The covered surface on this target is one edge strand flanked by two helices: greasy patches ringed by charged side chains. The target is a putative 2-pyrone-4,6-dicarboxylic acid hydrolase from Paraburkholderia, and the binder is a 64-residue minibinder. No laboratory measurements stand behind this page; structures and binding outcomes alike are computed predictions.

Target sequence: MSAQTLAHVRALKWHVEVHAEAARLPRIVEPLLDAGVNVVVDHFGRPDPDSGVRDAGFRRLLELAETRRVWVKISAAYRNRRQLRPNDDDAHEAFRLLKAAFGLHRLMWGSDWPHTQFEAHESFAHALALLRALLPVDEERKVVLADTPARLYMFEKCDSPGALQGKVG
Starting binder, the first reference: SSYEIIVPIGNRNDFSDLLDALEEALERAFKLREERGFSPDSEVEIIIVDDEDDDLYIIVYLYN

Predicted complex (target, then binder):
Amino acid sequence: MSAQTLAHVRALKWHVEVHAEAARLPRIVEPLLDAGVNVVVDHFGRPDPDSGVRDAGFRRLLELAETRRVWVKISAAYRNRRQLRPNDDDAHEAFRLLKAAFGLHRLMWGSDWPHTQFEAHESFAHALALLRALLPVDEERKVVLADTPARLYMFEKCDSPGALQGKVG
Amino acid sequence: SSYEIIVPIGNRNDFSDLLDALEEALERAFKLREERGFSPDSEVEIIIVDDEDDDLYIIVYLYN
């Protein structure tokens, strides 16, 4: 593998999105970070449905927040379950830890719709209702819905040290 | 329309060097972009994904 190929990844100023079980995340994410690549992790980090937030891969993901080069998508909570649950307690528990470790400016709301071929099992309106429950404060919700993705996009397209100061949060 | 390039990495117990697979996927994507006449500024999106059988893949999307 040559440094020129990785320089192209960095020169494209884009991220690599990772849609994998939490147990796999350290082996995928850490080499990417070592190579200087920004990483977006899907679906709350996909903690194991039985162990939940005690999943060792999920716990390692929380530690990787210190790199400031990892973002997490708050999406598709149902993908982290073996079967239908009566409530969203698992999503709330994972989100609390993700918010504490990453902060809102490294979290974003996302759906699979633009970038994957996988079917969603929940309606768009239902997914937004979960987001409102997780972040009832309008200003915080706007960060996850708009500011975080916009800032990531600007970082990828241009030098933007001054632009990083233009948004709340 | 879009095009997909899929590069297998392996499964959870035995997978190839991730960075070598990423390099292959990008080389193929850039070659395809040039061959199909896409703008050199067109977006390339990269996702690493597992499947139901715990196989791991790199998928690169090219958008026209």

In the starting model, binder strand 2 pairs with the target strand V16–H19. I46, I48 and D50 make the backbone hydrogen bonds, to E17 and H19. Binder helix 1 lies across the target helices, with F15 on R27, L18 on I28 and L32, and L26 on V9 and W14. Charge frames the site: binder D50 pairs with target R46, and binder E23 hydrogen-bonds to T5.

Each variant below is compared with the reference, the best design so far, which changes only when a variant is predicted to beat it.

## Trial 1: L19Q and I48M

Here is the predicted call for L19Q with I48M: binding is far down, and the reference stays. In the reference, helix residue L19 rests on target A35, while strand residue I48 covers V16, I28 and L32 and pairs with the target strand. The variant has no reliable modelled placement, so its new contacts can't be read. Polar Q19 probably suits this greasy area poorly, though M48 may share the blame.

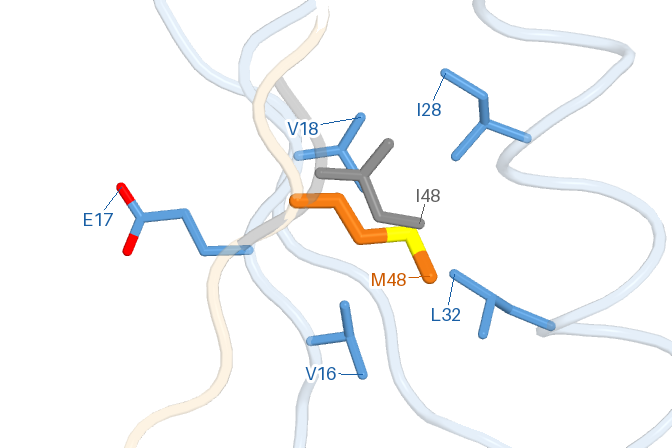
Close-up of I48M, with the old side chain in gray, the new one in orange and target residues V16, E17, V18, I28 and L32 in blue. Dashes in these pictures mark polar contacts in a single prediction; the text counts only contacts that most of the models share.

## Trial 2: F15M and L22A

It is through F15M and L22A that the binder is modified, and its predicted affinity for the target falls sharply. The reference is kept. Both residues sit on helix 1: F15 lies on target R27, and L22 only grazes V9 and L32. Again the model finds no dependable pose. M15 lacks the aromatic ring that can lie against an arginine, and this may matter; the smaller A22 is an equally open suspect.

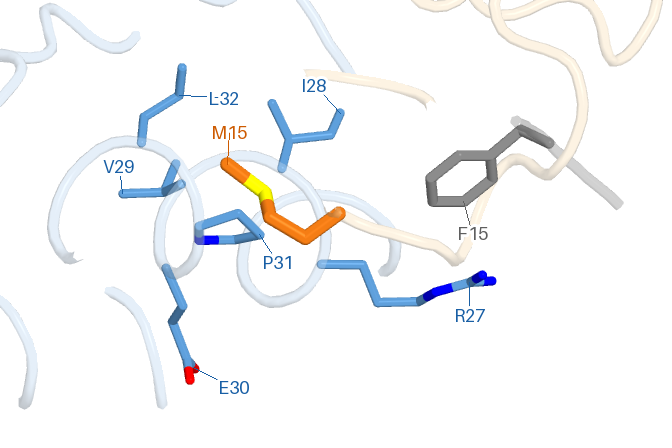
Close-up of F15M, laid onto the earlier design's pose, near target residues R27, I28, P31 and L32.

## Trial 3: F30Y and D50E

For the F30Y and D50E variant, the predicted binding affinity declines, so the reference stands. F30, late in helix 1, touches target L12; Y30 holds no steady contact. On strand 2, E50 keeps the backbone bonding to H19 but moves its salt bridge from R46 to R24. The pose shifts, and F15 loses R27 while L18 loses I28 and L32. Lost greasy contact along the helix is a likely reason.

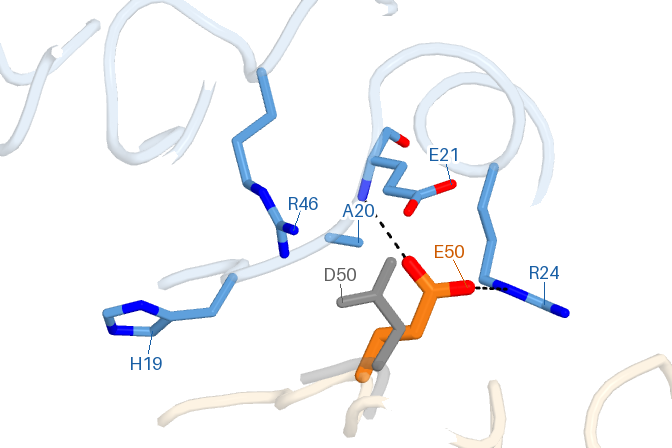
Close-up of D50E beside target residues H19, A20, E21, R24 and R46.

## Trial 4: E43Q and I46L

Here is the predicted call for E43Q with I46L: binding is flat, and the reference is not replaced. Loop residue 43 has no steady contact before or after. On strand 2, L46 gives up target W14 but keeps V16 and the backbone bonds to E17. The shifted pose brings F15 onto I28 and L22 onto V16, while E23 leaves M1. Leucine matches isoleucine in size and greasiness, which may be why little changes.

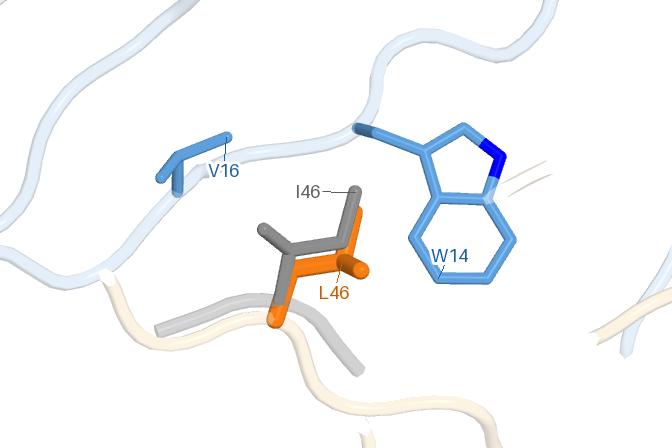
Close-up of I46L beside target residues W14 and V16.

## Trial 5: L22W and I47Y

It is through L22W and I47Y that the binder is modified, and its predicted affinity falls sharply; the reference remains. L22 grazes target V9 and L32 from helix 1, and I47 rests on E17 from strand 2. The variant has no trustworthy pose to compare. Both new side chains are much bulkier, so crowding is a reasonable guess, but the pair can't be separated.

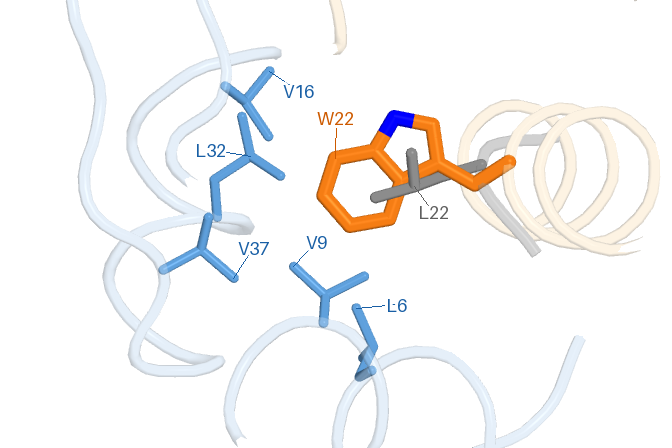
Close-up of L22W near target residues L6, V9, V16, L32 and V37.

## Trial 6: L22M and E52P

For the L22M and E52P variant, the predicted binding affinity improves, and it becomes the new reference. On helix 1, M22 now rests on target T5. In the loop after strand 2, E52 had no steady contact, whereas P52 sits against E21. The pose shifts: F15 trades R27 for I28, R12's backbone and N13 each hydrogen-bond to R24, and L18 loses I28 and L32. Removing a negative charge near E21 may help, but neither substitution is tested alone.

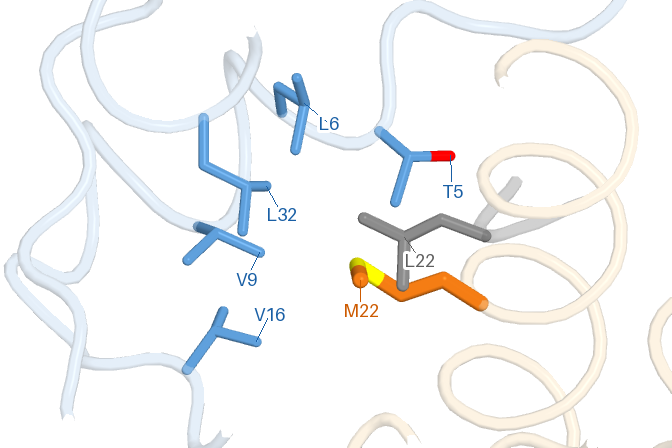
Close-up of L22M near target residues T5, L6, V9, V16 and L32.

## Trial 7: L19F and I48V

Here is the predicted call for L19F with I48V: binding is down, and the reference stays. F19 swaps target L6 for P31, L32 and A35. V48 keeps its backbone bonds to E17 and H19 and its contact with I28, but loses V16. Elsewhere, M22 leaves T5 and binder D51 drops its salt bridge with R46. The smaller valine probably fills the strand face less well; F19's own effect stays unclear.

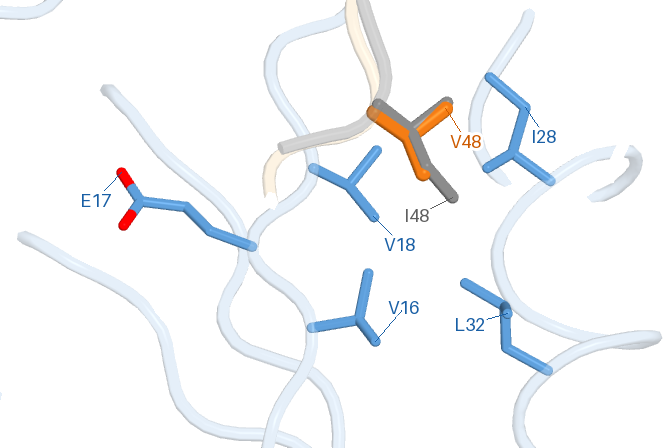
Close-up of I48V beside target residues V16, E17, V18, I28 and L32.

## Trial 8: I47D and D54N

It is through I47D and D54N that the binder is modified, and its predicted affinity falls sharply. The reference is unchanged. D47 gains a hydrogen bond to target H19 but sits close to E17, where the greasy I47 had rested. On strand 3, N54 picks up a hydrogen bond to R24. Meanwhile R12 and N13 lose theirs to R24. The likeliest cost is the repulsion between two negative charges, D47 and E17.

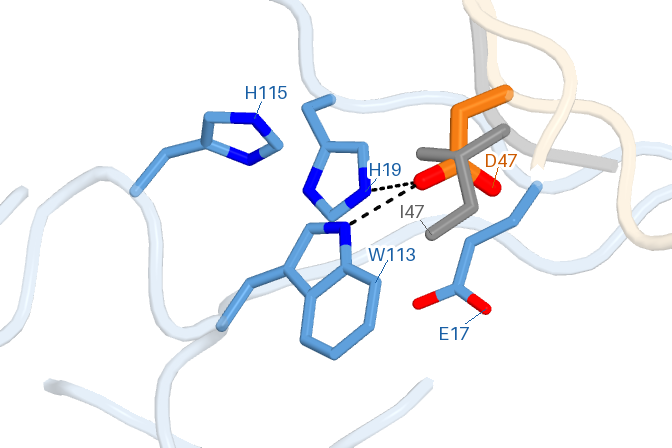
Close-up of I47D beside target residues E17, H19, W113 and H115.

## Trial 9: S16E and D50A

For the S16E and D50A variant, the predicted binding affinity declines steeply, and the reference holds. E16, early in helix 1, makes only a faint contact with target S2. A50 keeps its backbone bonds to H19 and still touches R24, but the salt bridge to R24 and the contact with I28 are gone. N13 also loses its hydrogen bonds to R24 and R27. Losing D50's negative charge beside an arginine is a plausible cause.

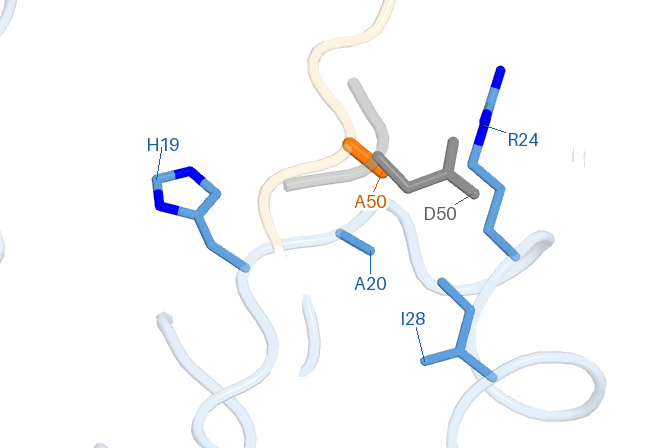
Close-up of D50A beside target residues H19, A20, R24 and I28.

## Trial 10: F30Y and I59V

Here is the predicted call for F30Y with I59V: binding is down, and the reference stays. F30 rests on target W14; Y30 keeps that contact and adds H8, with a hydrogen bond. Residue 59, on strand 3, touches nothing steadily either way. The contacts look richer, so they do not explain the decline.

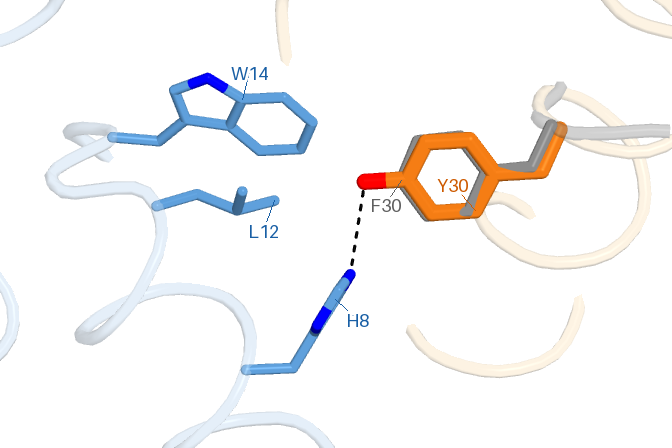
Close-up of F30Y beside target residues H8, L12 and W14.

## Trial 11: L19F and V49I

It is through L19F and V49I that the binder is modified, and its predicted affinity rises, making this the new reference. F19 leaves target L6 and lies on M1 and P31. On strand 2, residue 49 only grazes H19 before and after. With the shifted pose, R12 forms a salt bridge with E21 and F15 gains R24 and R27, while N13 loses its hydrogen bonds. The larger aromatic F19 may cover more greasy surface, though V49I could contribute.

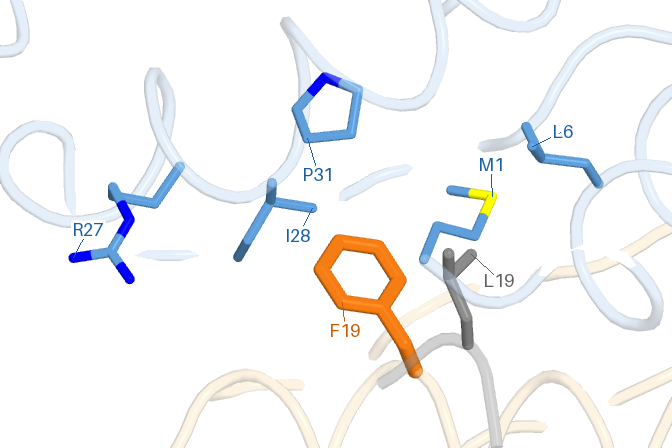
Close-up of L19F near target residues M1, L6, R27, I28 and P31.

## Trial 12: E4M and F19M

For the E4M and F19M variant, the predicted binding affinity declines steeply; the reference stays. Residue 4, on strand 1, has no steady contact in either design. M19 exchanges target M1 and P31 for S2 and L6. The pose shifts, costing R12 its salt bridge with E21 and F15 its hold on R24 and R27. Loss of the aromatic ring at 19 may be the trigger.

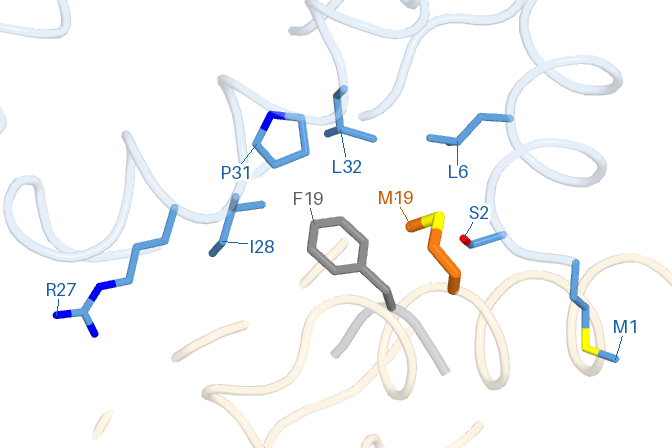
Close-up of F19M near target residues M1, S2, L6, P31 and L32.

## Trial 13: M22L and I47D

Here is the predicted call for M22L with I47D: binding is far down, and the reference stays. M22 rests on target L32, which L22 only skims. D47 loses I47's contact with E17 and faces it with a like charge. E23 also loses its hydrogen bond to T5. That repulsion is again a likely cost, with M22L a possible second one.

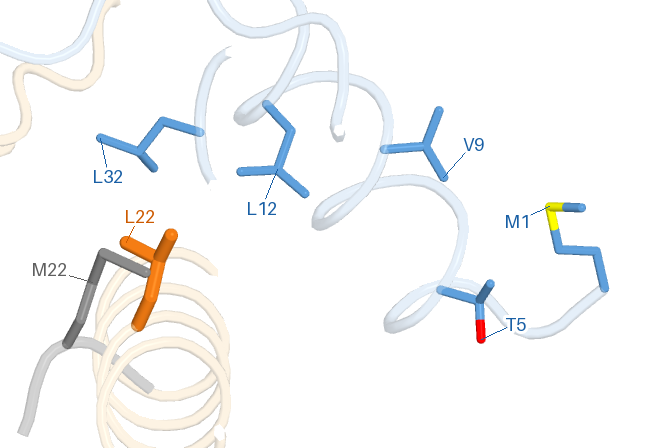
Close-up of M22L near target residues M1, T5, V9, L12 and L32.

## Trial 14: D20R and D54N

It is through D20R and D54N that the binder is modified, and its predicted affinity falls sharply, leaving the reference in place. Neither residue 20 on helix 1 nor residue 54 on strand 3 touches the target steadily, before or after. The one recorded change is L26 gaining W14. The contacts leave this drop unexplained.

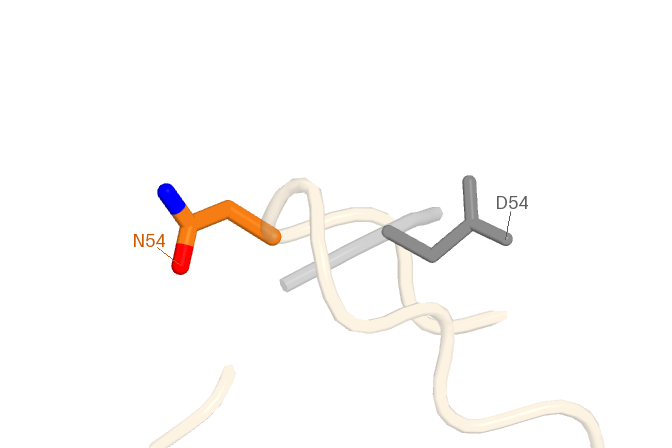
Close-up of D54N, with the old binder laid onto the new pose and no target residue close enough to draw.

## Trial 15: I48V and D54N

For the I48V and D54N variant, the predicted binding affinity declines steeply, and the reference holds. V48 keeps the backbone bonds to target E17 and H19 but trades V16 and V18 for I28. Residue 54 remains without contact. D51 loses its salt bridge with R46, and binder E45 comes close to the like-charged E17. Valine's smaller size may again leave the strand face underfilled.

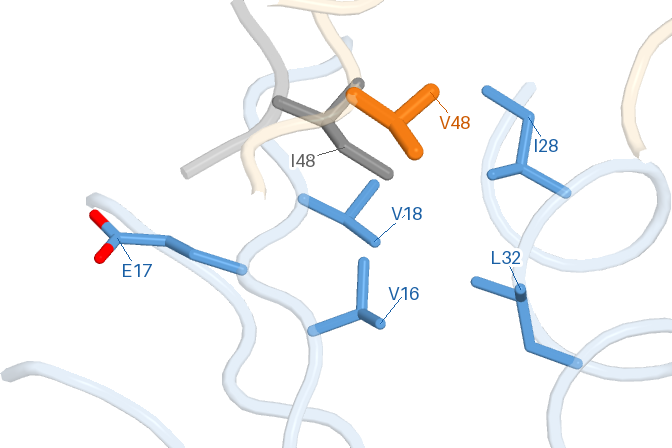
Close-up of I48V beside target residues V16, E17, V18, I28 and L32.

## Trial 16: R12H and F15Y

Here is the predicted call for R12H with F15Y: binding is far down, and the reference stays. R12, in the loop before helix 1, forms a salt bridge with target E21 and a backbone hydrogen bond to R24; H12 only rests on R24. Y15 keeps R24, R27 and I28 and adds a hydrogen bond to R24. The lost salt bridge is the clearer suspect.

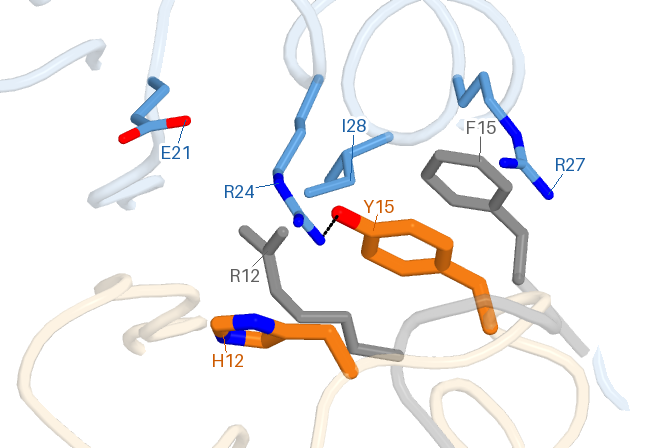
Close-up of F15Y and R12H beside target residues E21, R24, R27 and I28.

## Trial 17: L18F and Y63H

It is through L18F and Y63H that the binder is modified, and its predicted affinity falls sharply; the reference is kept. On helix 1, F18 touches target I28 just as L18 does. Residue 63, on strand 3, has no steady contact in either design. The contacts do not account for the loss.

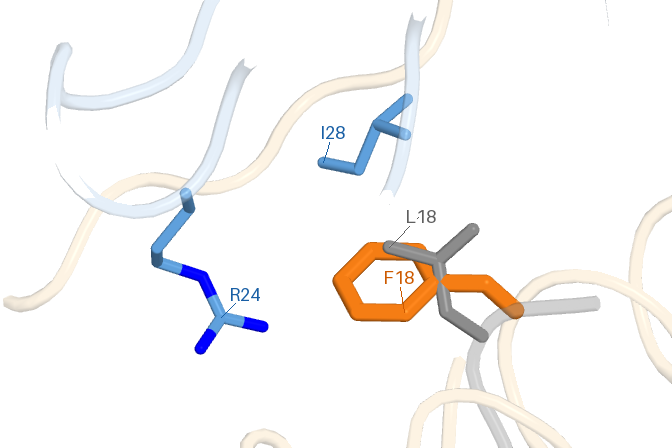
Close-up of L18F beside target residues R24 and I28.

## Trial 18: N13L and L26I

For the N13L and L26I variant, the predicted binding affinity declines, and the reference stays. L13, in the loop before helix 1, brushes target R24 where N13 has no steady contact. On the helix, I26 keeps H8 but loses V9. D50 no longer rests on R24, and E45 comes close to E17. Less greasy contact at 26 may contribute.

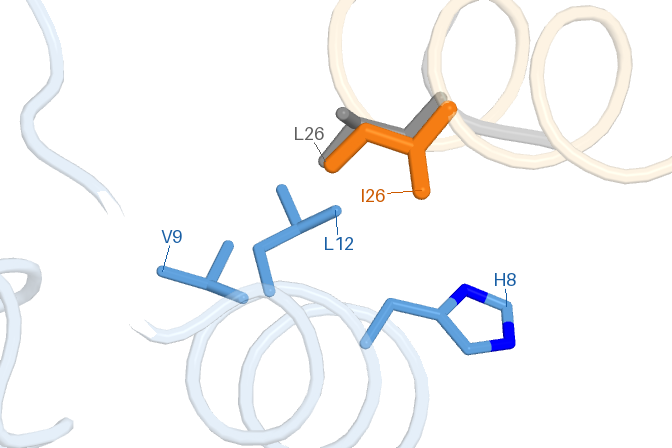
Close-up of L26I beside target residues H8, V9 and L12.

## Trial 19: E23K and F30L

Here is the predicted call for E23K with F30L: binding is far down, and the reference stays. E23, on helix 1, hydrogen-bonds to target Q4, T5 and H8; K23 merely rests on T5. L30 still touches H8, as F30 does. Reversing the charge at 23 probably costs those hydrogen bonds, though F30L is not cleared.

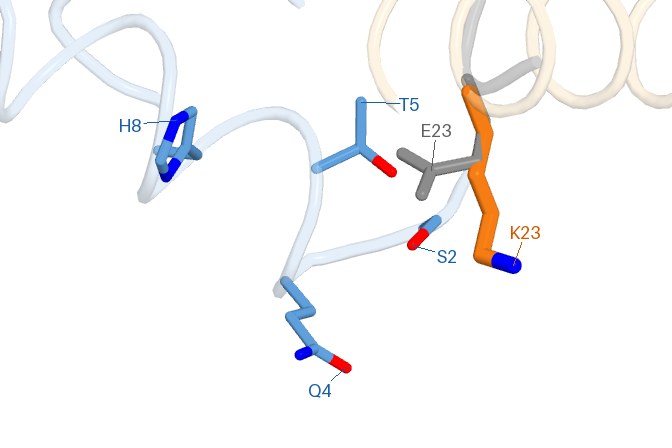
Close-up of E23K beside target residues S2, Q4, T5 and H8.

## What this target wants from a binder

The best design overall is the variant from trial 11, which carries L19F, L22M, V49I and E52P relative to the start. Its predicted binding is far stronger than the starting design's.

Final binder: SSYEIIVPIGNRNDFSDLFDAMEEALERAFKLREERGFSPDSEVEIIIIDDPDDDLYIIVYLYN

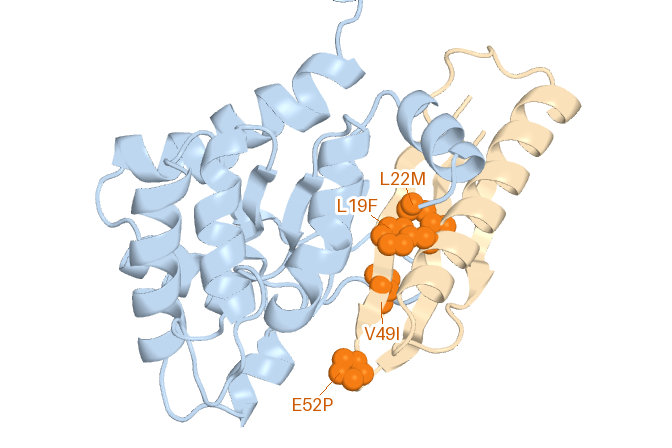
The whole final complex, with the target in pale blue, the binder in pale orange and the side chains that differ from the start as orange spheres.

The predictions favor a greasy helix face set between charged contacts. Position 15 favors phenylalanine against R24, R27 and I28, and 18 and 26 favor leucine. At 19, phenylalanine appears in the final design, but also in one weaker variant; glutamine and methionine appear only in weaker ones. At 22, methionine does best, while alanine, leucine and tryptophan all come with losses. Position 30 favors phenylalanine, even over a tyrosine that gains a hydrogen bond.

On strand 2, backbone pairing with E17 and H19 needs the right side chains too. Isoleucine is favored at 48 over valine or methionine, and at 47 over aspartate or tyrosine. Position 46 tolerates leucine.

Charge should complement the target: R12 facing E21, E23 near Q4, T5 and H8, and D50 near R24. Avoid new negative charge beside E17. Proline at 52 is favored over glutamate near E21, as part of a pair. D54N appears only in weaker variants, without a clear contact reason.

Since every variant changes two residues, these are leanings, not isolated effects. Extra contacts alone do not guarantee a better prediction.